The surface this binder covers is a compact patch where a helical stretch runs out into a long loop. The helical part offers small side chains such as serine, threonine and alanine, with lysine at its end. The loop offers backbone groups for hydrogen bonding, along with a phenylalanine and a leucine to lean against. The patch belongs to a DUF3168 domain-containing protein from Bacillales, and the binder is a nanobody of 121 residues.

Target sequence: MIQTAMAELQKGIYERLSTDTALAKKVTGVFDYIGEDQLHPYVTVNEPISLPYNTKQSFGEELSIVINSWSTYAGKKESYDILNHCLSALSKKIEMTGFVIKKVDVDTIQVIDDADSRIKHGILRMKYVIQNN

Starting nanobody: QVQLQESGGGLVQAGGSLRLSCAASGRTDIINTMGWFRQAPGKEREFVAAIRWSDGSTNYADSVKGRFTISRDNAKNTVYLQMNSLKPEDTAVYYCAAGLFLNSRGTYPYWGQGTQVTVSS

Backbone model:
């Protein structure tokens, strides 16, 4: 059966981050939808981007997904700290119905100033190679 | 897994004060935020205030800023809501809630039974 893992991966990442007790001490919330005026600092999870990654026998995908931190701390230290907590939470197994995660990579990590100069935007891009099960 | 018990509700005249309490018991190691929501008859439940156990950070709804103060006693696993300068529009059932995150739109999986606050003119 050929299915994309996009929804299951986003759900798994969101659930891992939104239930992590260490991250909860650092941020006010984790969101998979960007709402109005959120109390800083917080984390958002973007929708994944999928590229085919087939094997001889099955459909596979390379999924790229961005986790964002949003901080008003004067320097970038808080943003780096939050992204490190996200990495730690995501190092634990993510449950995937109907799929197997074959590889997990950290693609890029950066912190930039937002258009609102008081806001620091942390960007953690993760890559997952996932096969249908 | 977490039980929440509210107390301190009642009837008060406008301009008066009340203090609500909420004690948490059970598996309190899985929560880091406690707070209050309220629901008036015929209206949606709305966020009032929350406090993070780990560092005491707070979040207040605009409608209660300057009048309500949330505080904590970590030794007793208890949070308090001091409500001053009460108005008739503060009349509602006040629910204690607990979860991980301080944000007003975050998930609060644990709830108390509610306590009635009635503010008469």
């Amino acid at each position: 059966m050929i299915q994309t893992a996009m929804a299951e991966l986003q759900k798994g990442i969101y659930e891992r981050l939104s239930t992590d007790t260490a991250l909860a001490k650092k941020v006010t919330g984790v969101f998979d939808y960007i709402g109005e005026d959120q109390l800083h600092p917080y984390v958002t999870v973007n929708e994944p981007i999928s590229l085919p990654y087939n094997t001889k026998q099955s459909f596979g995908e390379e999924l790229s997904i961005v986790i964002n931190s949003w901080s008003t701390y004067a320097g970038k230290k808080e943003s780096y700290d939050i992204l490190n907590h996200c990495l730690s939470a995501l190092s634990k197994k993510i449950e995937m119905t109907g799929f197997v995660i074959k590889k997990v990579d950290v693609d890029t990590i950066q912190v930039i100033d937002d258009a609102d100069s008081r806001i620091k935007h942390g960007i953690l891009r993760m890559k997952y190679v996932i096969q249908n099960n | 897994q977490v039980q929440l018990q509210e107390s301190g509700g009642g009837l008060v005249q406008a301009g008066g004060s009340l203090r609500l309490s909420c004690a948490a018991s059970g598996r309190t190691d899985i929560i880091n935020t406690m707070g209050w929501f309220r629901q008036a008859p015929g209206k949606e439940r709305e966020f009032v205030a929350a406090i993070r156990w780990s560092d005491g950070s707070t979040n207040y709804a605009d409608s209660v800023k300057g009048r309500f103060t949330i505080s904590r006693d970590n030794a007793k696993n208890t949070v308090y809501l001091q409500m001053n300068s009460l108005k008739p529009e503060d009349t509602a059932v006040y629910y204690c809630a607990a979860g991980l995150f301080l944000n007003s739109r975050g998930t609060y999986p644990y709830w108390g039974q509610g306590t009635q606050v009635t503010v008469s003119s």

All structures and binding effects here are computed, and none has been tested experimentally. Residues are numbered sequentially along each chain, without an antibody numbering scheme.

In the starting model, most of the contact comes from the nanobody's third binding loop, CDR3. Its Leu100 and Phe101 rest on the target, while the backbones of Leu102 and Asn103 hydrogen bond to the backbone of target Thr28. From CDR2, Arg52 bonds to the backbone of target Val27, and Asn59 lies against target Leu39. Each mutant is made from, and compared with, the best design so far, which I call the parent sequence.

N32G with N103D, compared with the parent sequence, produces much looser predicted binding. Binder Asn32, in CDR1, only grazes target Ala24 and Lys25. Binder Asn103 is more involved, sitting against target Thr28 and Phe31 and hydrogen bonding to Gln38. The mutant has no reliable modelled position on the target, so there are no new contacts to inspect. Glycine may loosen CDR1, or the added negative charge may be unwelcome in this setting, but the pair cannot separate those ideas.

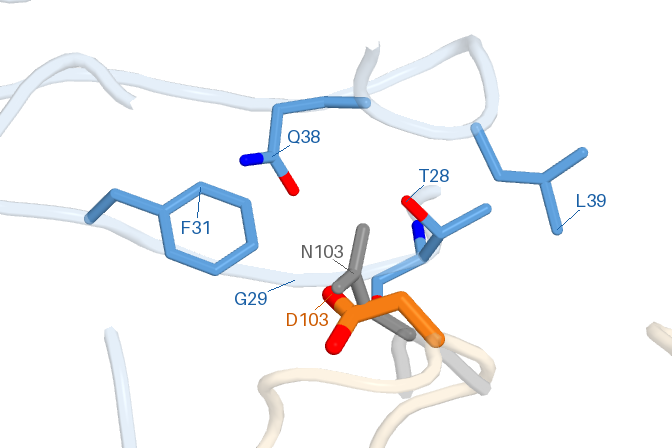
N103D laid onto the parent's pose near target Thr28, Phe31 and Gln38, with the old side chain in gray, the new one in orange and target residues in blue. In every panel, a dashed line is a polar contact in that particular model; a bond that most other predictions lack is treated as absent in the text.

With L100V and R105K, both in CDR3, interaction with the target is expected to be strongly disfavoured. In the parent, Leu100 lies on target Thr19 and Ala24, and binder Arg105 just brushes target Gln38. Both mutations look conservative, yet the mutant cannot be placed with confidence. Valine is shorter than leucine and branches closer to the backbone, so it may fail to reach the helix, although the lysine could also contribute.

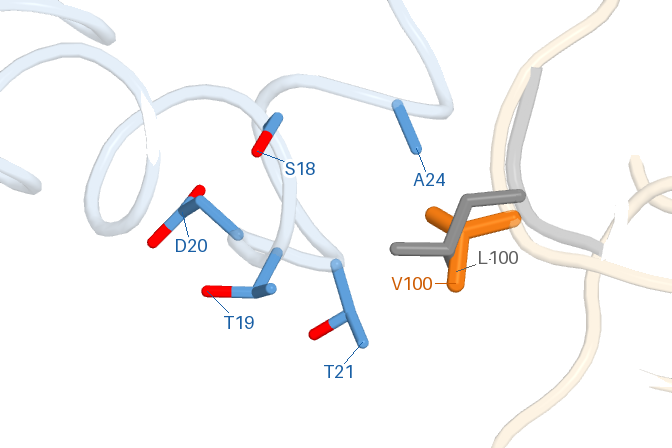
L100V overlaid on the parent's pose, beside target Thr19, Thr21 and Ala24.

In this binder, L100A with F101L sharply reduces predicted binding. Binder Phe101 nestles where helix meets loop, touching target Ser18, Ala24 and the run from Val27 to Val30. These mutations shrink both it and its neighbour, and no convincing complex emerges. A likely reason is that too much nonpolar surface disappears from the middle of the interface at once.

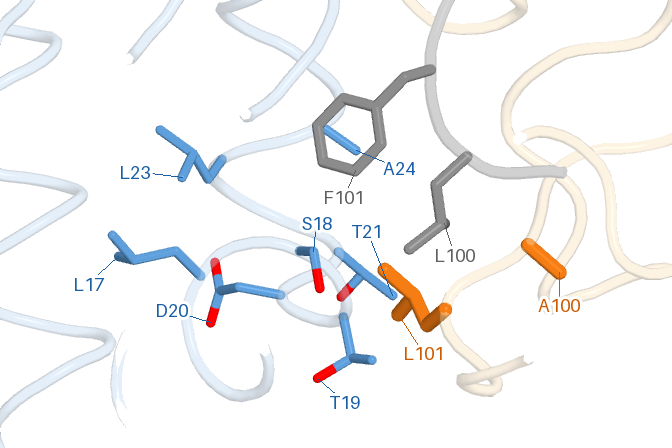
L100A and F101L superimposed on the parent's pose, with target Ser18, Thr19 and Ala24.

The form carrying R52Y and S54L in CDR2 is predicted to grip the target far less tightly. Binder Arg52 originally hydrogen bonds to the backbone of target Val27, while binder Ser54 hardly meets target Lys25. The mutant's placement is uncertain. Arginine's long, flexible arm is well suited to finding a backbone carbonyl, and a rigid tyrosine may not reproduce that geometry. The bulkier leucine could add to the problem.

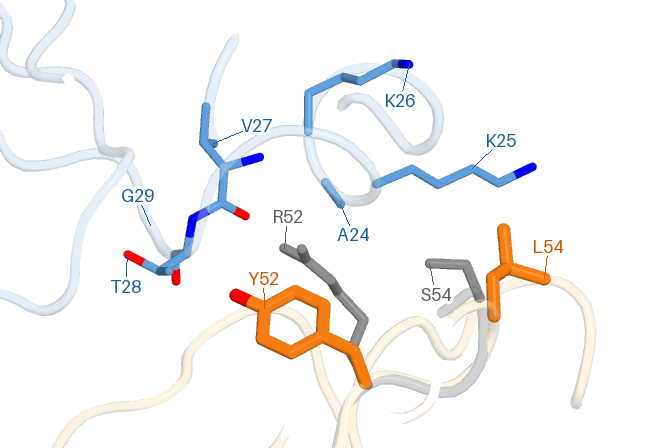
R52Y and S54L laid onto the parent's pose, near target Lys25 and Val27.

My guess from the modelling is that N32K with T107N greatly weakens binding. Binder Asn32 has only a glancing contact with target Ala24 and Lys25, and Thr107 in CDR3 has no consistent contact at all. Even so, the mutant finds no dependable binding arrangement. A new lysine near target Lys25 might be repelled, but the parent's contacts do little to explain a loss this large.

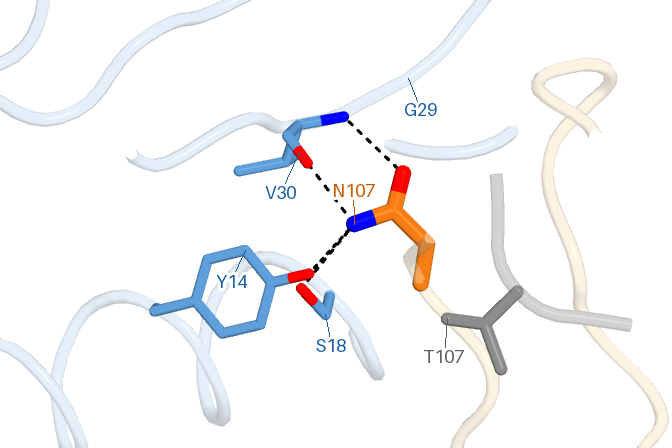
T107N, shown with target Tyr14, Ser18, Gly29 and Val30.

The interaction made by the R52W and N103F double mutant loses much of its computed strength against the parent sequence. Both original residues make hydrogen bonds, binder Arg52 to the backbone of target Val27 and binder Asn103 to target Gln38. With large aromatic rings in their place, the model cannot settle on a complex. Lost polar contacts and crowding are both plausible causes, at either position.

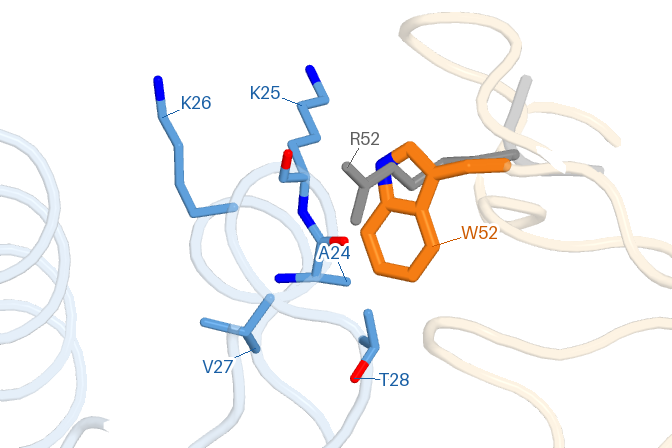
R52W overlaid on the parent's pose, beside target residues Ala24 through Thr28.

F101P alone, set against the parent sequence, produces far looser predicted binding. The phenylalanine's broad contact with the target, from Ser18 across to Val30, gives way to a complex too uncertain to interpret. Here a single position is responsible. Proline removes the aromatic ring and also constrains the backbone right beside the binder residues that pair with target Thr28, so it may damage packing and loop shape together.

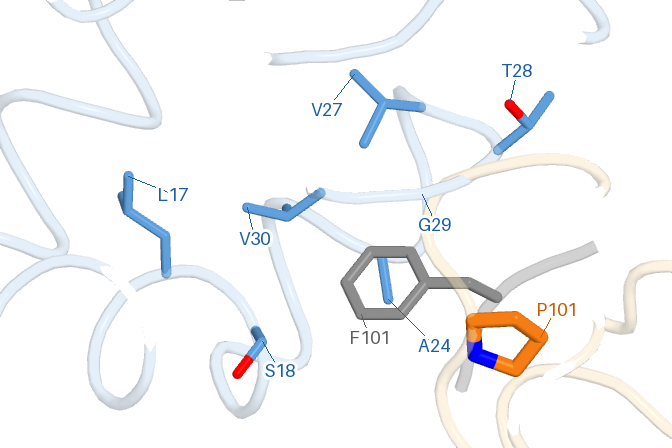
F101P laid onto the parent's pose, among target Ser18, Ala24 and Val27 through Val30.

When F101P is combined with R105S, interaction with the target is again expected to be heavily disfavoured. The additional mutation shortens a CDR3 residue that only skims target Gln38, and there is still no trustworthy placement. Since proline alone is enough for a large loss, this says little about the serine except that it offers no rescue.

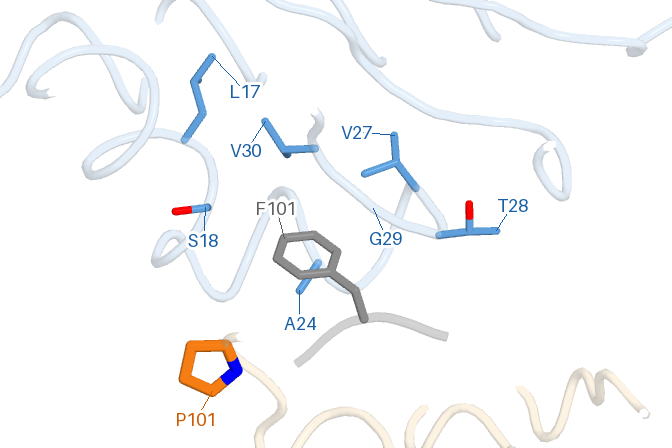
F101P from the double mutant on the parent's pose, near target Ala24, Val27 and Gly29.

Introducing R52G and F101H greatly reduces modelled binding. Glycine removes the side chain that reaches the backbone of target Val27. Histidine keeps a ring at binder position 101, but a smaller and more polar one, which probably suits target Ala24, Val27 and Val30 less well. No clear bound structure results, and either mutation could account for that.

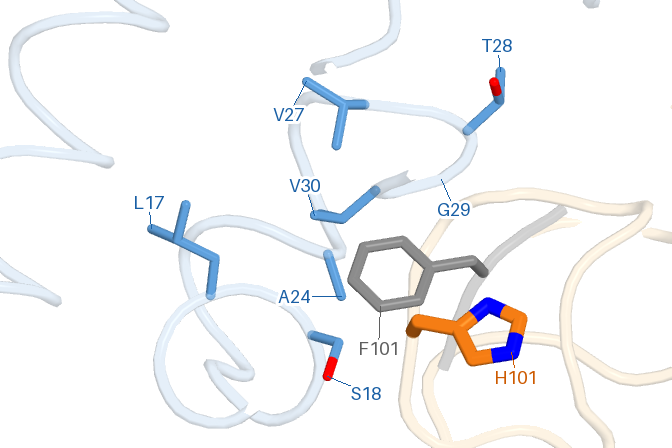
F101H superimposed on the parent's pose, with target Ser18, Ala24, Val27 and Val30.

The S54E and S104T form of the binder is expected to hold the target much less tightly. Binder Ser54 sits at the fringe of target Lys25, and Ser104 in CDR3 makes no lasting contact. Glutamate near lysine might seem to invite a salt bridge, but the mutant cannot be reliably positioned. The contacts do not explain this one, and the starting design remains the parent sequence.

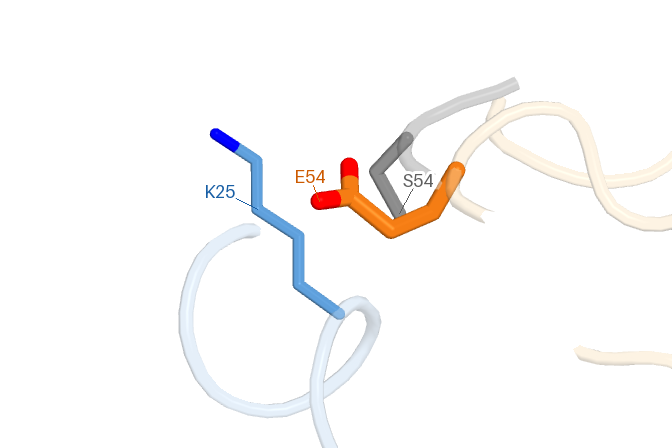
S54E, shown with target Lys25.

My reading of the prediction is that N103D with G106Q strengthens binding. Gly106 in CDR3 has no steady contact, whereas glutamine there lies across target Gly29, Val30 and Phe31 and hydrogen bonds to the Val30 backbone. Binder Asp103 keeps the backbone pairing with target Thr28 and the packing against Thr28 and Phe31, while exchanging the bond to Gln38 for one to the Leu39 backbone. Binder Arg105 also engages, bonding to the backbone of target Asp37 and resting on Gln38.

Filling unused space at position 106 is an appealing explanation, though neither mutation is tested alone. N103D also appeared in the unsuccessful pairing with N32G, so a poor double mutant need not condemn both of its parts. N103D and G106Q are carried forward in the new parent sequence.

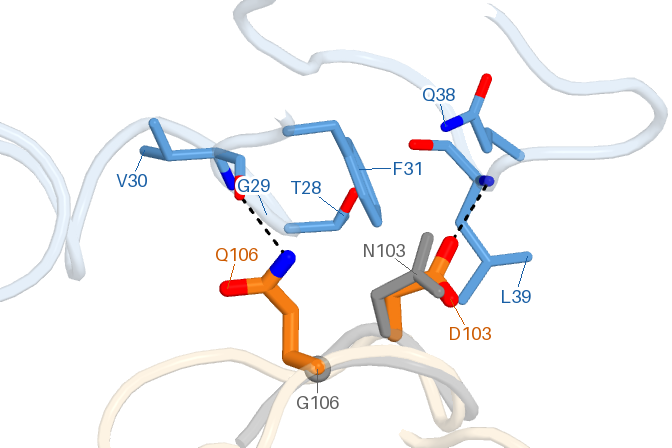
N103D and G106Q beside target Thr28 through Phe31, Gln38 and Leu39.

The interaction made by the S57R mutant gains a great deal of predicted strength over that parent. Ser57, in CDR2, has no stable contact with the target, but arginine reaches the backbone of target His40 and forms a hydrogen bond. Its length probably gives CDR2 an extra anchor on the far part of the target loop, using the same kind of chemistry as binder Arg52. S57R joins the parent sequence.

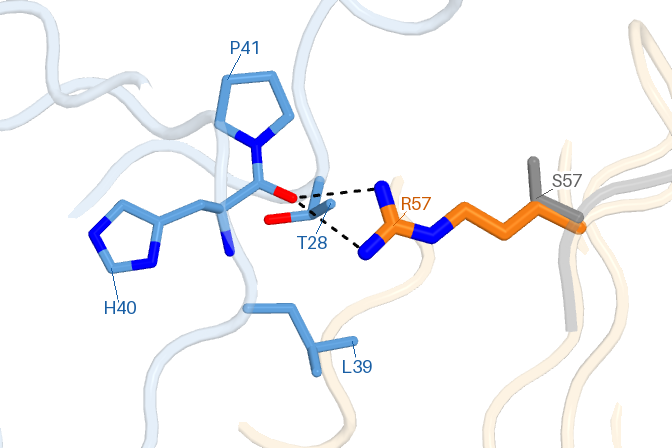
S57R with target Leu39, His40 and Pro41.

L100F with R105W, compared with the updated parent, yields much looser computed binding. In this parent, binder Leu100 fits against target Thr19, Thr21 and Ala24, and binder Arg105 lies against target Asp37. The mutant has no credible docked arrangement. Phenylalanine may be too bulky for the spot on the helix, while tryptophan removes a positive charge beside an acidic residue. Neither mutation is kept.

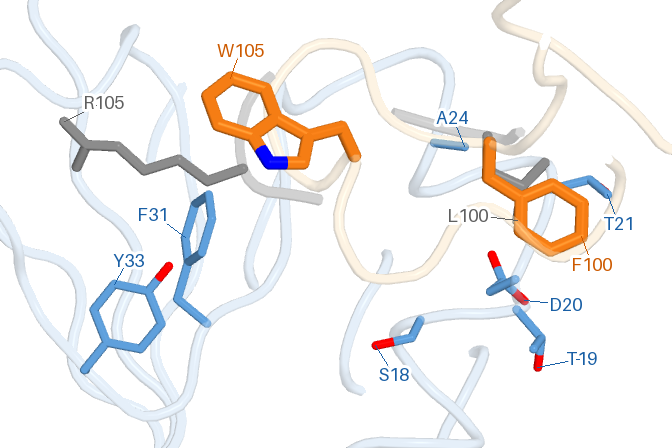
L100F and R105W, shown with target Thr19, Thr21, Ala24, Phe31 and Tyr33.

Under S54R, interaction with the target is predicted to be strongly disfavoured. Binder Ser54 now rests against target Lys25. Arginine retains that contact but puts its own positive charge close to the lysine's, and the hydrogen bond from binder Arg52 to the target Val27 backbone disappears. Charge repulsion may be shifting CDR2 enough to break a neighbouring anchor, so the cost could extend beyond the mutated residue. Serine stays.

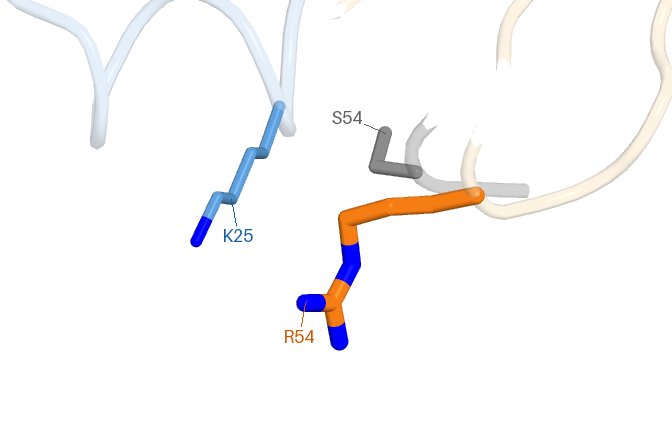
S54R next to target Lys25.

In this binder, W53L with Q106M boosts predicted binding. Position 53, in CDR2, makes no persistent target contact as either tryptophan or leucine. At binder position 106, methionine gives up glutamine's hydrogen bond to the target Val30 backbone and lies against Gly29, Val30 and Phe31. A flexible nonpolar side chain plausibly suits this stretch and costs less to pull out of water than an amide. An indirect effect of Leu53 on loop shape is also possible, so the credit belongs to the pair. Both enter the parent sequence.

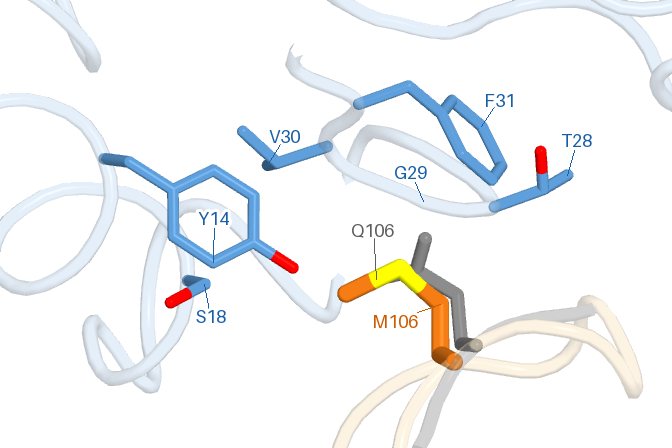
Q106M with target Gly29, Val30 and Phe31.

The form with I30R and L102N is modelled as gripping the target far less tightly. Ile30, in CDR1, has no regular contact with the target. Binder Leu102 pairs its backbone with target Thr28 and leans on target Leu39. Asparagine could in principle keep the backbone bond, but it is a poor partner for a leucine side chain. With the mutant's position unresolved, that remains an inference, and an effect of I30R cannot be excluded. The parent is unchanged.

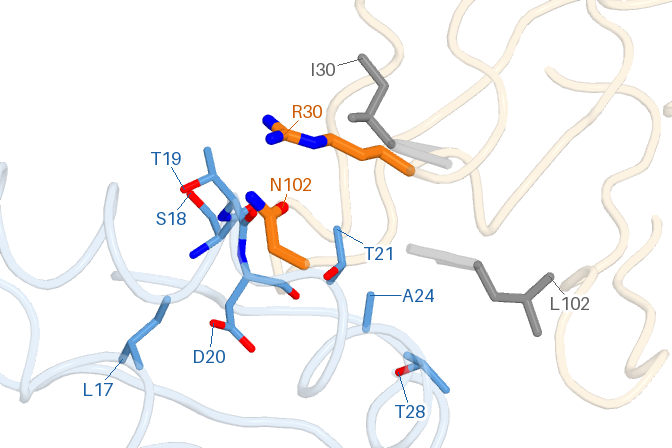
L102N and I30R laid onto the parent's pose, with target Ser18, Thr19, Ala24 and Thr28.

My expectation from the model is that N59D with D103Y severely weakens binding. Binder Asn59 lies against target Leu39, and binder Asp103 sits against target Thr28 and Phe31 while bonding to the Thr28 backbone. The mutant gives no well-defined complex. A charge beside the target's leucine may be costly, and tyrosine may be too large for position 103. Both mutations are dropped.

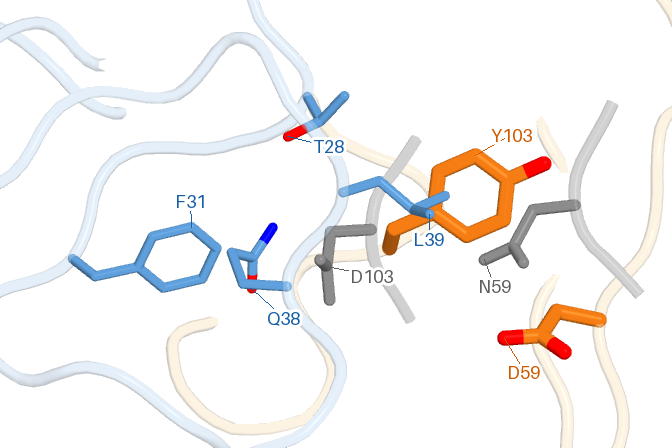
D103Y and N59D near target Thr28, Phe31, Gln38 and Leu39.

The best design overall carries W53L, S57R, N103D and G106M, the last reached by way of glutamine. Its predicted binding is far better than that of the starting nanobody, and its interface is modelled with confidence.

Final nanobody: QVQLQESGGGLVQAGGSLRLSCAASGRTDIINTMGWFRQAPGKEREFVAAIRLSDGRTNYADSVKGRFTISRDNAKNTVYLQMNSLKPEDTAVYYCAAGLFLDSRMTYPYWGQGTQVTVSS

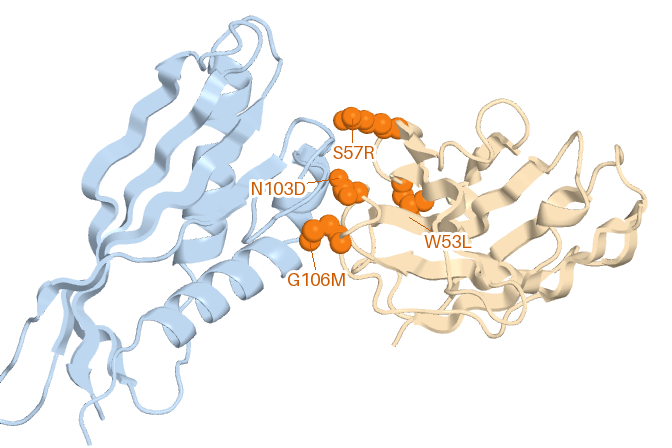
The whole final complex, with the target in pale blue, the binder in pale orange and the side chains that differ from the start as orange spheres.

The predictions favour a binder whose CDR3 follows the target loop, with the backbones of positions 102 and 103 bonded to target Thr28. Nonpolar binder side chains surround that pairing: Leu100 on the helix, Phe101 where helix meets loop, Leu102 against target Leu39, and Met106 across target Gly29 to Phe31. Position 103 accommodates a compact polar residue, aspartate in the best design.

Around this core, the models favour hydrogen bonds to the target's backbone, especially from long arginine side chains. Binder Arg52 reaches target Val27, binder Arg57 reaches target His40, and binder Arg105 reaches target Glu36 and Asp37. Small, neutral polar residues complete the rim, with binder Asn32, Ser54 and Asn59 meeting target Ala24, Lys25 and Leu39 respectively.

The clearest things to avoid are proline at binder position 101 and arginine at position 54, close to target Lys25, since each causes a large predicted loss alone. More tentatively, because the evidence comes from double mutants, the predictions discourage resizing Leu100, replacing Arg52, making Phe101 smaller or Leu102 polar, and putting an aromatic ring at position 103.